Biochemist: Our target is a bacterial transferase hexapeptide repeat protein, or possibly one domain of it. Its sequence is: MDASDKKLTEQIIAQNQRLLQNLDTQRHCSCEVRQLISEITGRSVPSSTEIRVPFYSDYGRNIKLGERVFINANVMMVDLGGITIEDDALIGPGAYLISVNHQLKPEHRKELQLKPVVIKKNAWIGAKATILPGVTVGENAVVAAGAVVSKNVPANTVVAGVPAKVIKKIED

The starting binder is a nanobody: QLQLVESGGGLVQAGGSLRLSCTASGSDYDMGWFRQGPGKEREFVAVITPDGSITYYVDSVKGRFTISRDNAKNTLYLQMNSLKSEDTAVYYCAAKELGYLKWNYWGKGTRVTVSS

Structure prediction before any mutation:
Amino acid sequence: MDASDKKLTEQIIAQNQRLLQNLDTQRHCSCEVRQLISEITGRSVPSSTEIRVPFYSDYGRNIKLGERVFINANVMMVDLGGITIEDDALIGPGAYLISVNHQLKPEHRKELQLKPVVIKKNAWIGAKATILPGVTVGENAVVAAGAVVSKNVPANTVVAGVPAKVIKKIED
Amino acid sequence: QLQLVESGGGLVQAGGSLRLSCTASGSDYDMGWFRQGPGKEREFVAVITPDGSITYYVDSVKGRFTISRDNAKNTLYLQMNSLKSEDTAVYYCAAKELGYLKWNYWGKGTRVTVSS
Repeated sequence: MDASDKKLTEQIIAQNQRLLQNLDTQRHCSCEVRQLISEITGRSVPSSTEIRVPFYSDYGRNIKLGERVFINANVMMVDLGGITIEDDALIGPGAYLISVNHQLKPEHRKELQLKPVVIKKNAWIGAKATILPGVTVGENAVVAAGAVVSKNVPANTVVAGVPAKVIKKIED
Repeated sequence: QLQLVESGGGLVQAGGSLRLSCTASGSDYDMGWFRQGPGKEREFVAVITPDGSITYYVDSVKGRFTISRDNAKNTLYLQMNSLKSEDTAVYYCAAKELGYLKWNYWGKGTRVTVSS
């Protein structure tokens, strides 16, 4: 990233911080919340999607939200590597969606490893669950409260624990 | 693959105006104009969000240049007013995918020359 790109990225991050301070510390109606989130993401937030404050992101511009999404309070999105939340998904309070790692080798530790997080249609992320970089949570899947998810979650399954493992399948 | 095609460059006298256009094959991208002057590194000029609501400018062009986009036509614009000789450069249209920090799609560029 050259010096011009670094300056632009710093401006985006600084603006995101100002927007988050406004969003999280002042009273807003639901339409104002959606407007502020649309400024944070640079993408229109569907009127059918609800976000409860406080809401956190480190970059903001790499978040995409679908229709009828519900994001509960205290959700943190580390979105440099991309976070996509598809239609009808439910994100429990205090969940962490993390798209960034650092390199394991000590001499490269400051280097970022960006891997997207995708929450597929109608998935349910339980309270205080952590979704780690590169994870896709499949359609209709459930991540139990407090789980730490390091691997993709198959559609129509429930995962739980640290590290999270499939504990059952969801039947029609 | 996203394809970007610039147009609108040319020779203009200082104080004049030009409008650059860039046709893209899609719209869910951050878009921007970058430029490279003679013997200089490439720098960002202006950037606009996918929905068009937020813009950023390098300080040297604030108040003189306006970035905009028409998502129905998948077209990005740069209106350049009050041009100065220091604005002489090849101007590149660029786009960035969700989940990237680096700009990963680039046009071939269009030349702008500002004469005194």

Where does it sit?

Structural biologist: Across the target's N-terminal helix and the nearby loops around G42, R61 and L80, with residues numbered sequentially along each chain. All structures and binding effects here are computed predictions, not experimental findings.

Biochemist: Taking the starting nanobody as the reference, which way does its affinity move with D30Q?

Structural biologist: Sharply downward, by prediction. Binder D30 only grazes target R61, and the variant cannot be placed on the target with confidence. A negative charge near that arginine may matter, but so slight a contact hardly explains the loss.

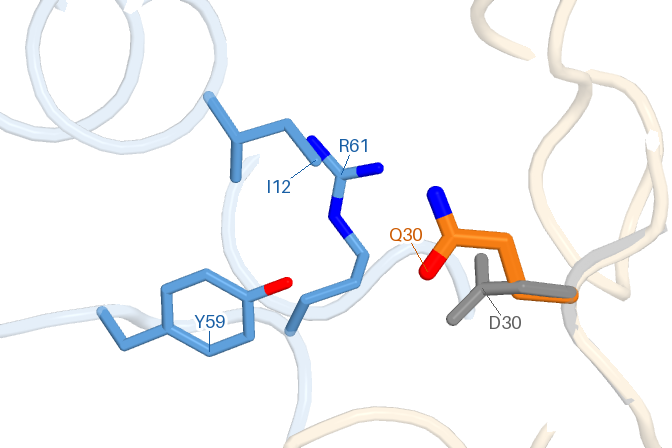
D30Q overlaid on the reference pose, with the old side chain gray, the new one orange and target I12, Y59 and R61 blue. Here and below, any dashes link polar atoms that lie close in one sampled model; the discussion ignores those that don't recur across predictions.

Biochemist: Does the D51N variant outperform the reference?

Structural biologist: No, they are predicted to bind alike. Both residues rest against target G42 and R43 and share a backbone hydrogen bond with G42. Asparagine adds a bond to the backbone of target S38 without evident benefit, so the reference stands.

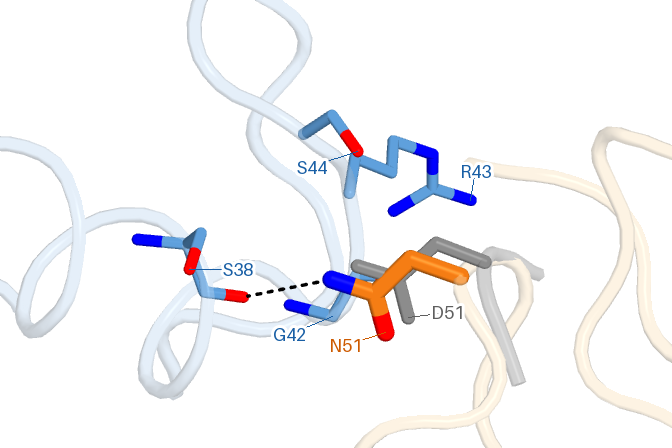
D51N beside target S38, G42, R43 and S44.

Biochemist: Should I expect L98F to leave binding intact, or change it?

Structural biologist: Expect a change for the better. Leucine touches only target N62, whereas phenylalanine also reaches R43, I63, K64 and G82. The broad ring probably covers this patch more fully. Although binder F44 loses its backbone hydrogen bond to target S4, this becomes the reference.

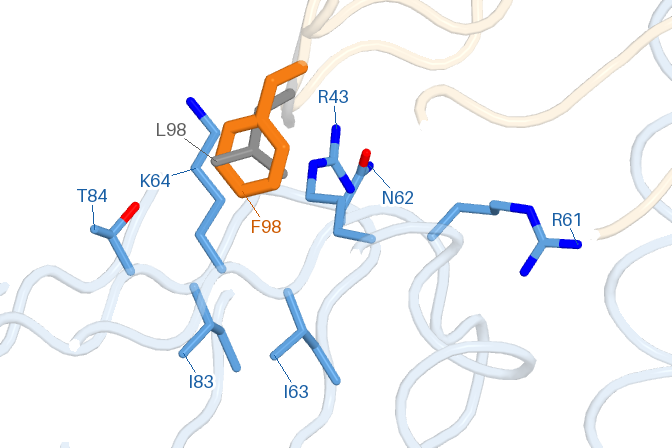
L98F among target R43, N62, I63 and K64.

Biochemist: Does D51N with W103F bind more tightly than that?

Structural biologist: Yes, more tightly in the predictions, and both mutations carry forward. Binder N51 again bonds to target S38, and F103 lies against target L8 as tryptophan did. Binder F44 regains its bond to target S4 and meets K7, while binder D30 settles against target R61. The smaller ring may let the helix seat better, but neither mutation is tested alone on this background.

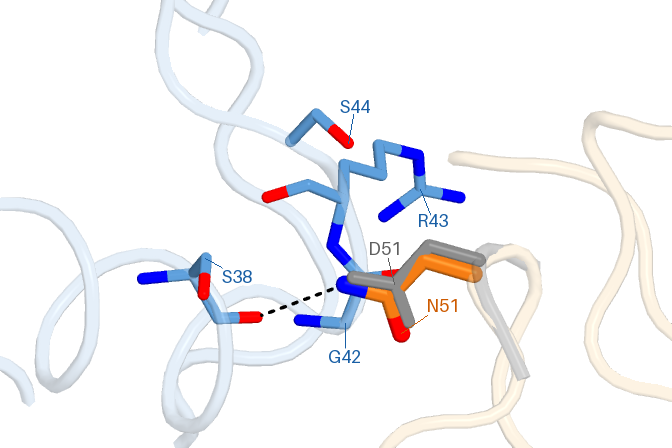
D51N with target S38, G42, R43 and S44.

Biochemist: What is the expected outcome of P50N, Y56T and L101I together?

Structural biologist: Probably improved binding, making this the reference. Binder N50 trades proline's packing against target G42 and R43 for a hydrogen bond to the G42 backbone. Binder T56 keeps target L8 and Q11, gives up I12 and R61, and bonds to Q15, as does the backbone of binder T55. Binder I101 keeps target Y59 and L80 but leaves L114, and binder S53 now meets target E39. This comparison cannot divide the credit.

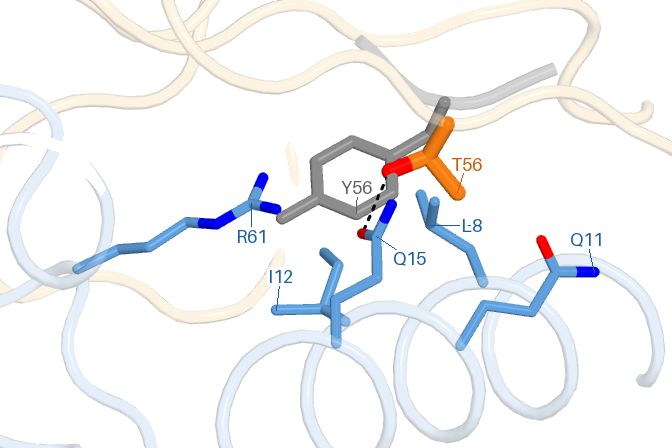
Y56T facing target L8, Q11, I12, Q15 and R61.

Biochemist: In which direction does G99I move the affinity?

Structural biologist: Steeply downward, as modelled. Glycine's backbone hydrogen bond to target N62 gives way to an isoleucine contact with target P116. Binder K96 switches from target Y59 to N62, and binder N50 and F98 lose target G42 and G82, respectively. A branched side chain probably distorts a loop that relies on glycine's small size and flexibility.

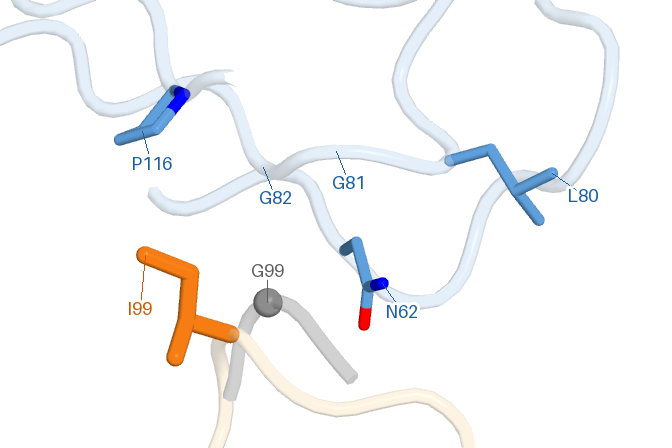
G99I near target N62, L80, G81, G82 and P116.

Biochemist: Does K96I outperform the reference?

Structural biologist: No, it is predicted to underperform badly. Lysine hydrogen-bonds to target Y59, while isoleucine, shorter and nonpolar, merely brushes target L8. The nanobody shifts, and despite new contacts with target R61, binder F44 loses its bond to target S4 and its packing against K7 and L8. The lysine may help set the binding orientation.

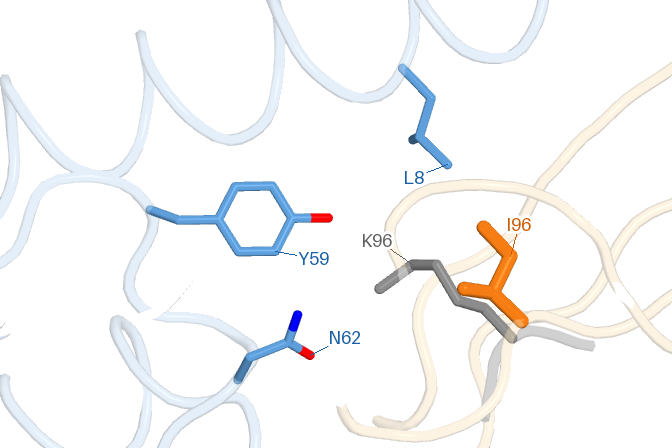
K96I with target L8, Y59 and N62.

Biochemist: Would I101K leave binding intact?

Structural biologist: No, expect it to become far worse. Isoleucine nestles against target Y59 and L80, whereas lysine only skims target D5 and L114. The pose moves, and binder F44 loses those same helix contacts. A charged tip is probably a poor match for this hydrophobic patch.

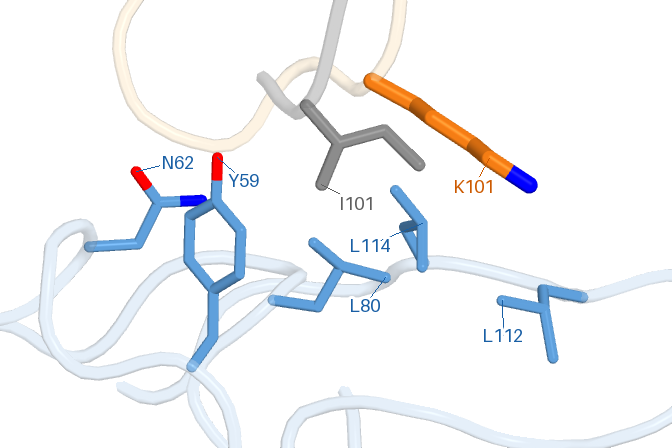
I101K near target Y59, L80 and L114.

Biochemist: Does the variant with N50D, S53V and I54F bind more tightly?

Structural biologist: No, far less tightly, by prediction. Binder position 50 loses its bond to target G42. Binder positions 53 and 54 both leave target E39, the valine finding no stable partner and the phenylalanine turning to target Q15 and R61. Binder D28 also loses its salt bridges to target R43 and K64. No single mutation can take the blame from this variant.

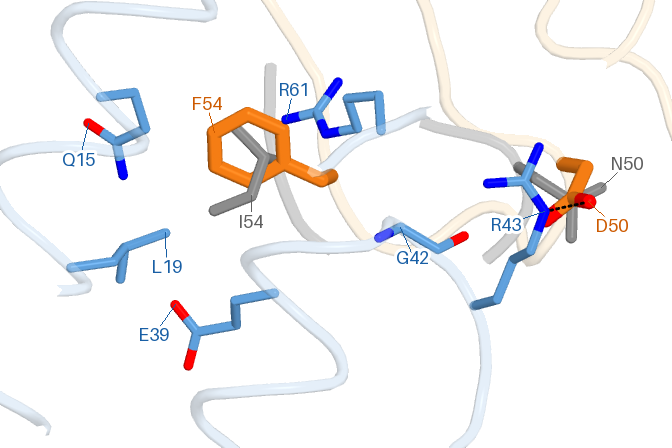
I54F and N50D with target Q15, E39, G42, R43 and R61.

Biochemist: What should I expect from N50D alone?

Structural biologist: Probably diminished binding, though less severely than with all three. Asparagine's amide can donate a hydrogen bond to the backbone carbonyl of target G42. Aspartate cannot, and it scarcely reaches target G42 or R43, which plausibly explains the drop.

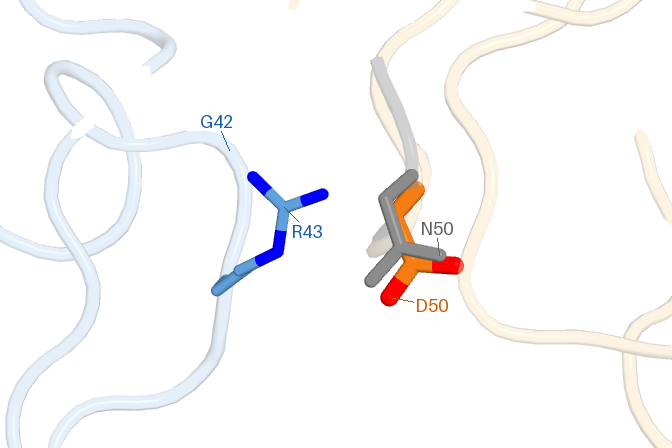
N50D beside target G42 and R43.

Biochemist: Where does affinity go with N51D and G99I together?

Structural biologist: Far down, in the computed comparison. Binder D51 gains a salt bridge to target R61 but lacks asparagine's bonds to S38 and G42. Binder I99 meets target G81 and P116 instead of bonding to N62, and the pose shifts. Since G99I alone is very damaging, it could account for the result.

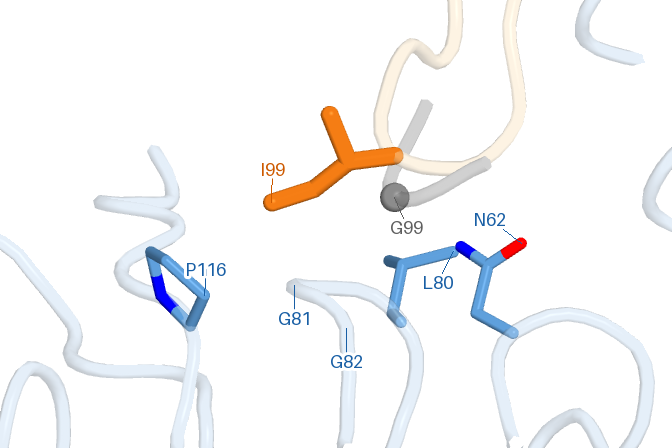
G99I among target N62, G81 and P116.

Biochemist: Does combining D28R, D30Y and T56Y beat the reference?

Structural biologist: No, its predicted binding falls far short. Binder D28 pairs with target R43 and K64, whose positive charges would likely repel arginine, and R28 finds no lasting contact. Binder Y30 gains packing against target I12 and R61. Binder Y56 bonds to target R61, but the hydrogen bonds to target Q15 disappear. The three effects are not separated here.

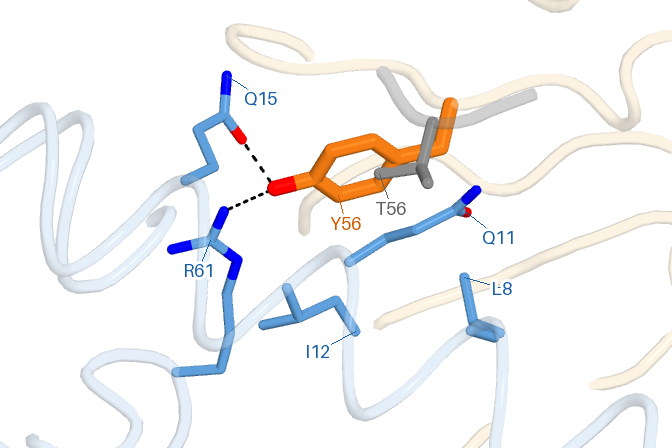
T56Y with target L8, Q11, I12, Q15 and R61.

Biochemist: Should I54L with I101F preserve binding, or change it?

Structural biologist: Change it, and the prediction is much worse. Binder position 54 moves from target E39 to Q15. Binder F101 keeps target Y59 and L80 and adds M1 and L114, so the contacts don't readily explain so large a loss. Shape may matter more than added surface.

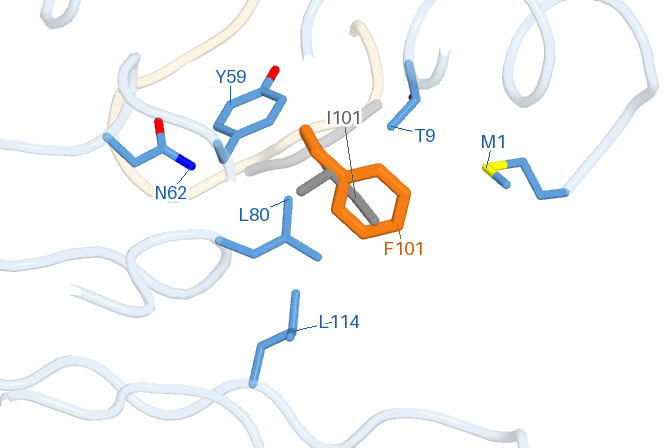
I101F near target M1, Y59, L80 and L114.

Biochemist: Does T56Y by itself tighten binding?

Structural biologist: No, modelled binding is far weaker. Tyrosine spreads over target L8, Q11, I12 and Q15 but lacks threonine's hydrogen bond to Q15. Binder T55 loses its bond there too, while binder T49 and S53 lose target G42 and E39, respectively. On this background, the bulky ring seems to hold its neighbours away from the target.

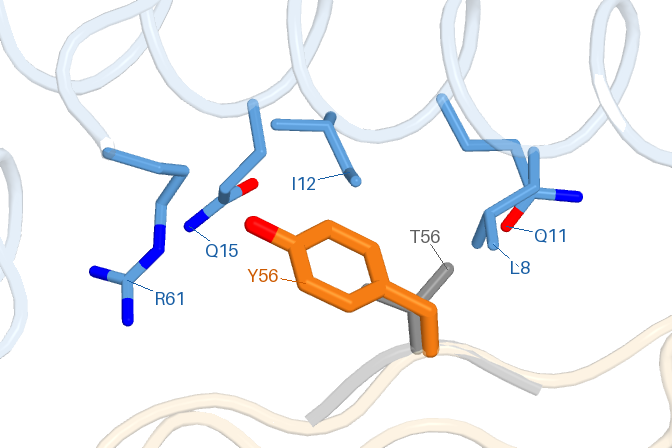
T56Y facing target L8, Q11, I12 and Q15.

Biochemist: What is the expected outcome of N51L with K96R?

Structural biologist: Probably greatly diminished binding. Leucine keeps the backbone bond to target G42 but loses the side-chain bond to S38. Arginine still bonds to target Y59, yet puts its positive charge close to target R61, and binder S53 leaves target E39. Repulsion is a plausible cause, though either mutation could contribute.

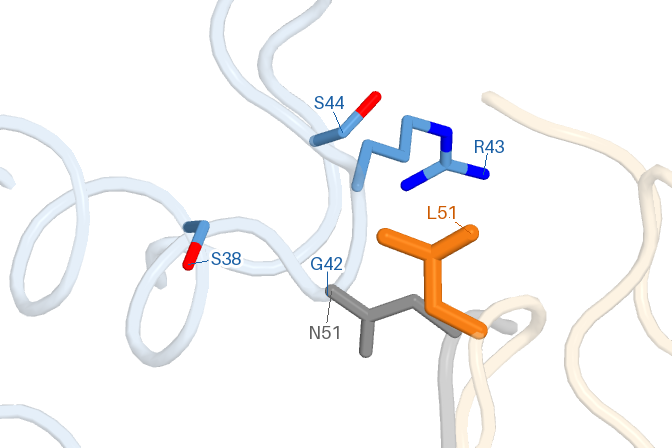
N51L beside target S38, G42, R43 and S44.

Biochemist: Which design comes out best overall?

Structural biologist: The reference carrying P50N, D51N, Y56T, L98F, L101I and W103F. It is predicted to bind far better than the start, with a confidently modelled interface. Its sequence is: QLQLVESGGGLVQAGGSLRLSCTASGSDYDMGWFRQGPGKEREFVAVITNNGSITTYVDSVKGRFTISRDNAKNTLYLQMNSLKSEDTAVYYCAAKEFGYIKFNYWGKGTRVTVSS

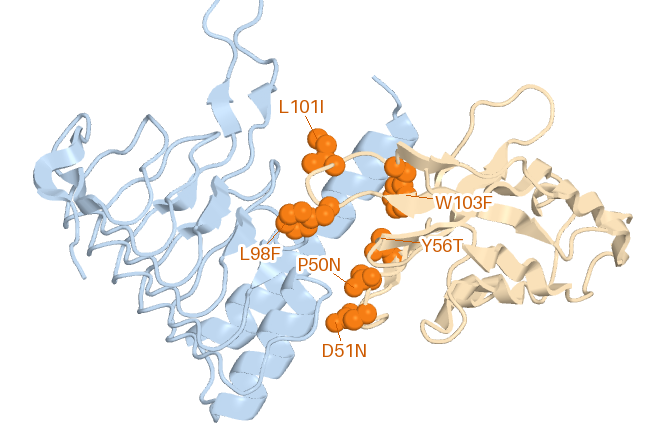
The final complex, with the target pale blue, the binder pale orange and side chains that differ from the start as orange spheres.

Biochemist: So what does this target want from a binder?

Structural biologist: The predictions favor fitted hydrophobic packing: an aromatic ring at binder 98 over target N62 to K64, isoleucine at binder 101 against target Y59 and L80, and binder F44, V47 and F103 around target L8.

They also favor compact polar residues, with binder N50 and N51 bonding to the target backbone at G42 and S38, and binder T56 to target Q15. Binder D28 supplies an acid for target R43 and K64, binder K96 reaches target Y59, and binder G99 offers its backbone to target N62. The preferences for binder N51, I101 and F103 rest largely on combined mutations.

On the binder, the predictions argue for keeping D30 and against bulk at 56 or 99, an acid at 50, isoleucine at 96 and lysine at 101. More tentatively, they discourage adding positive charge near the target's basic residues.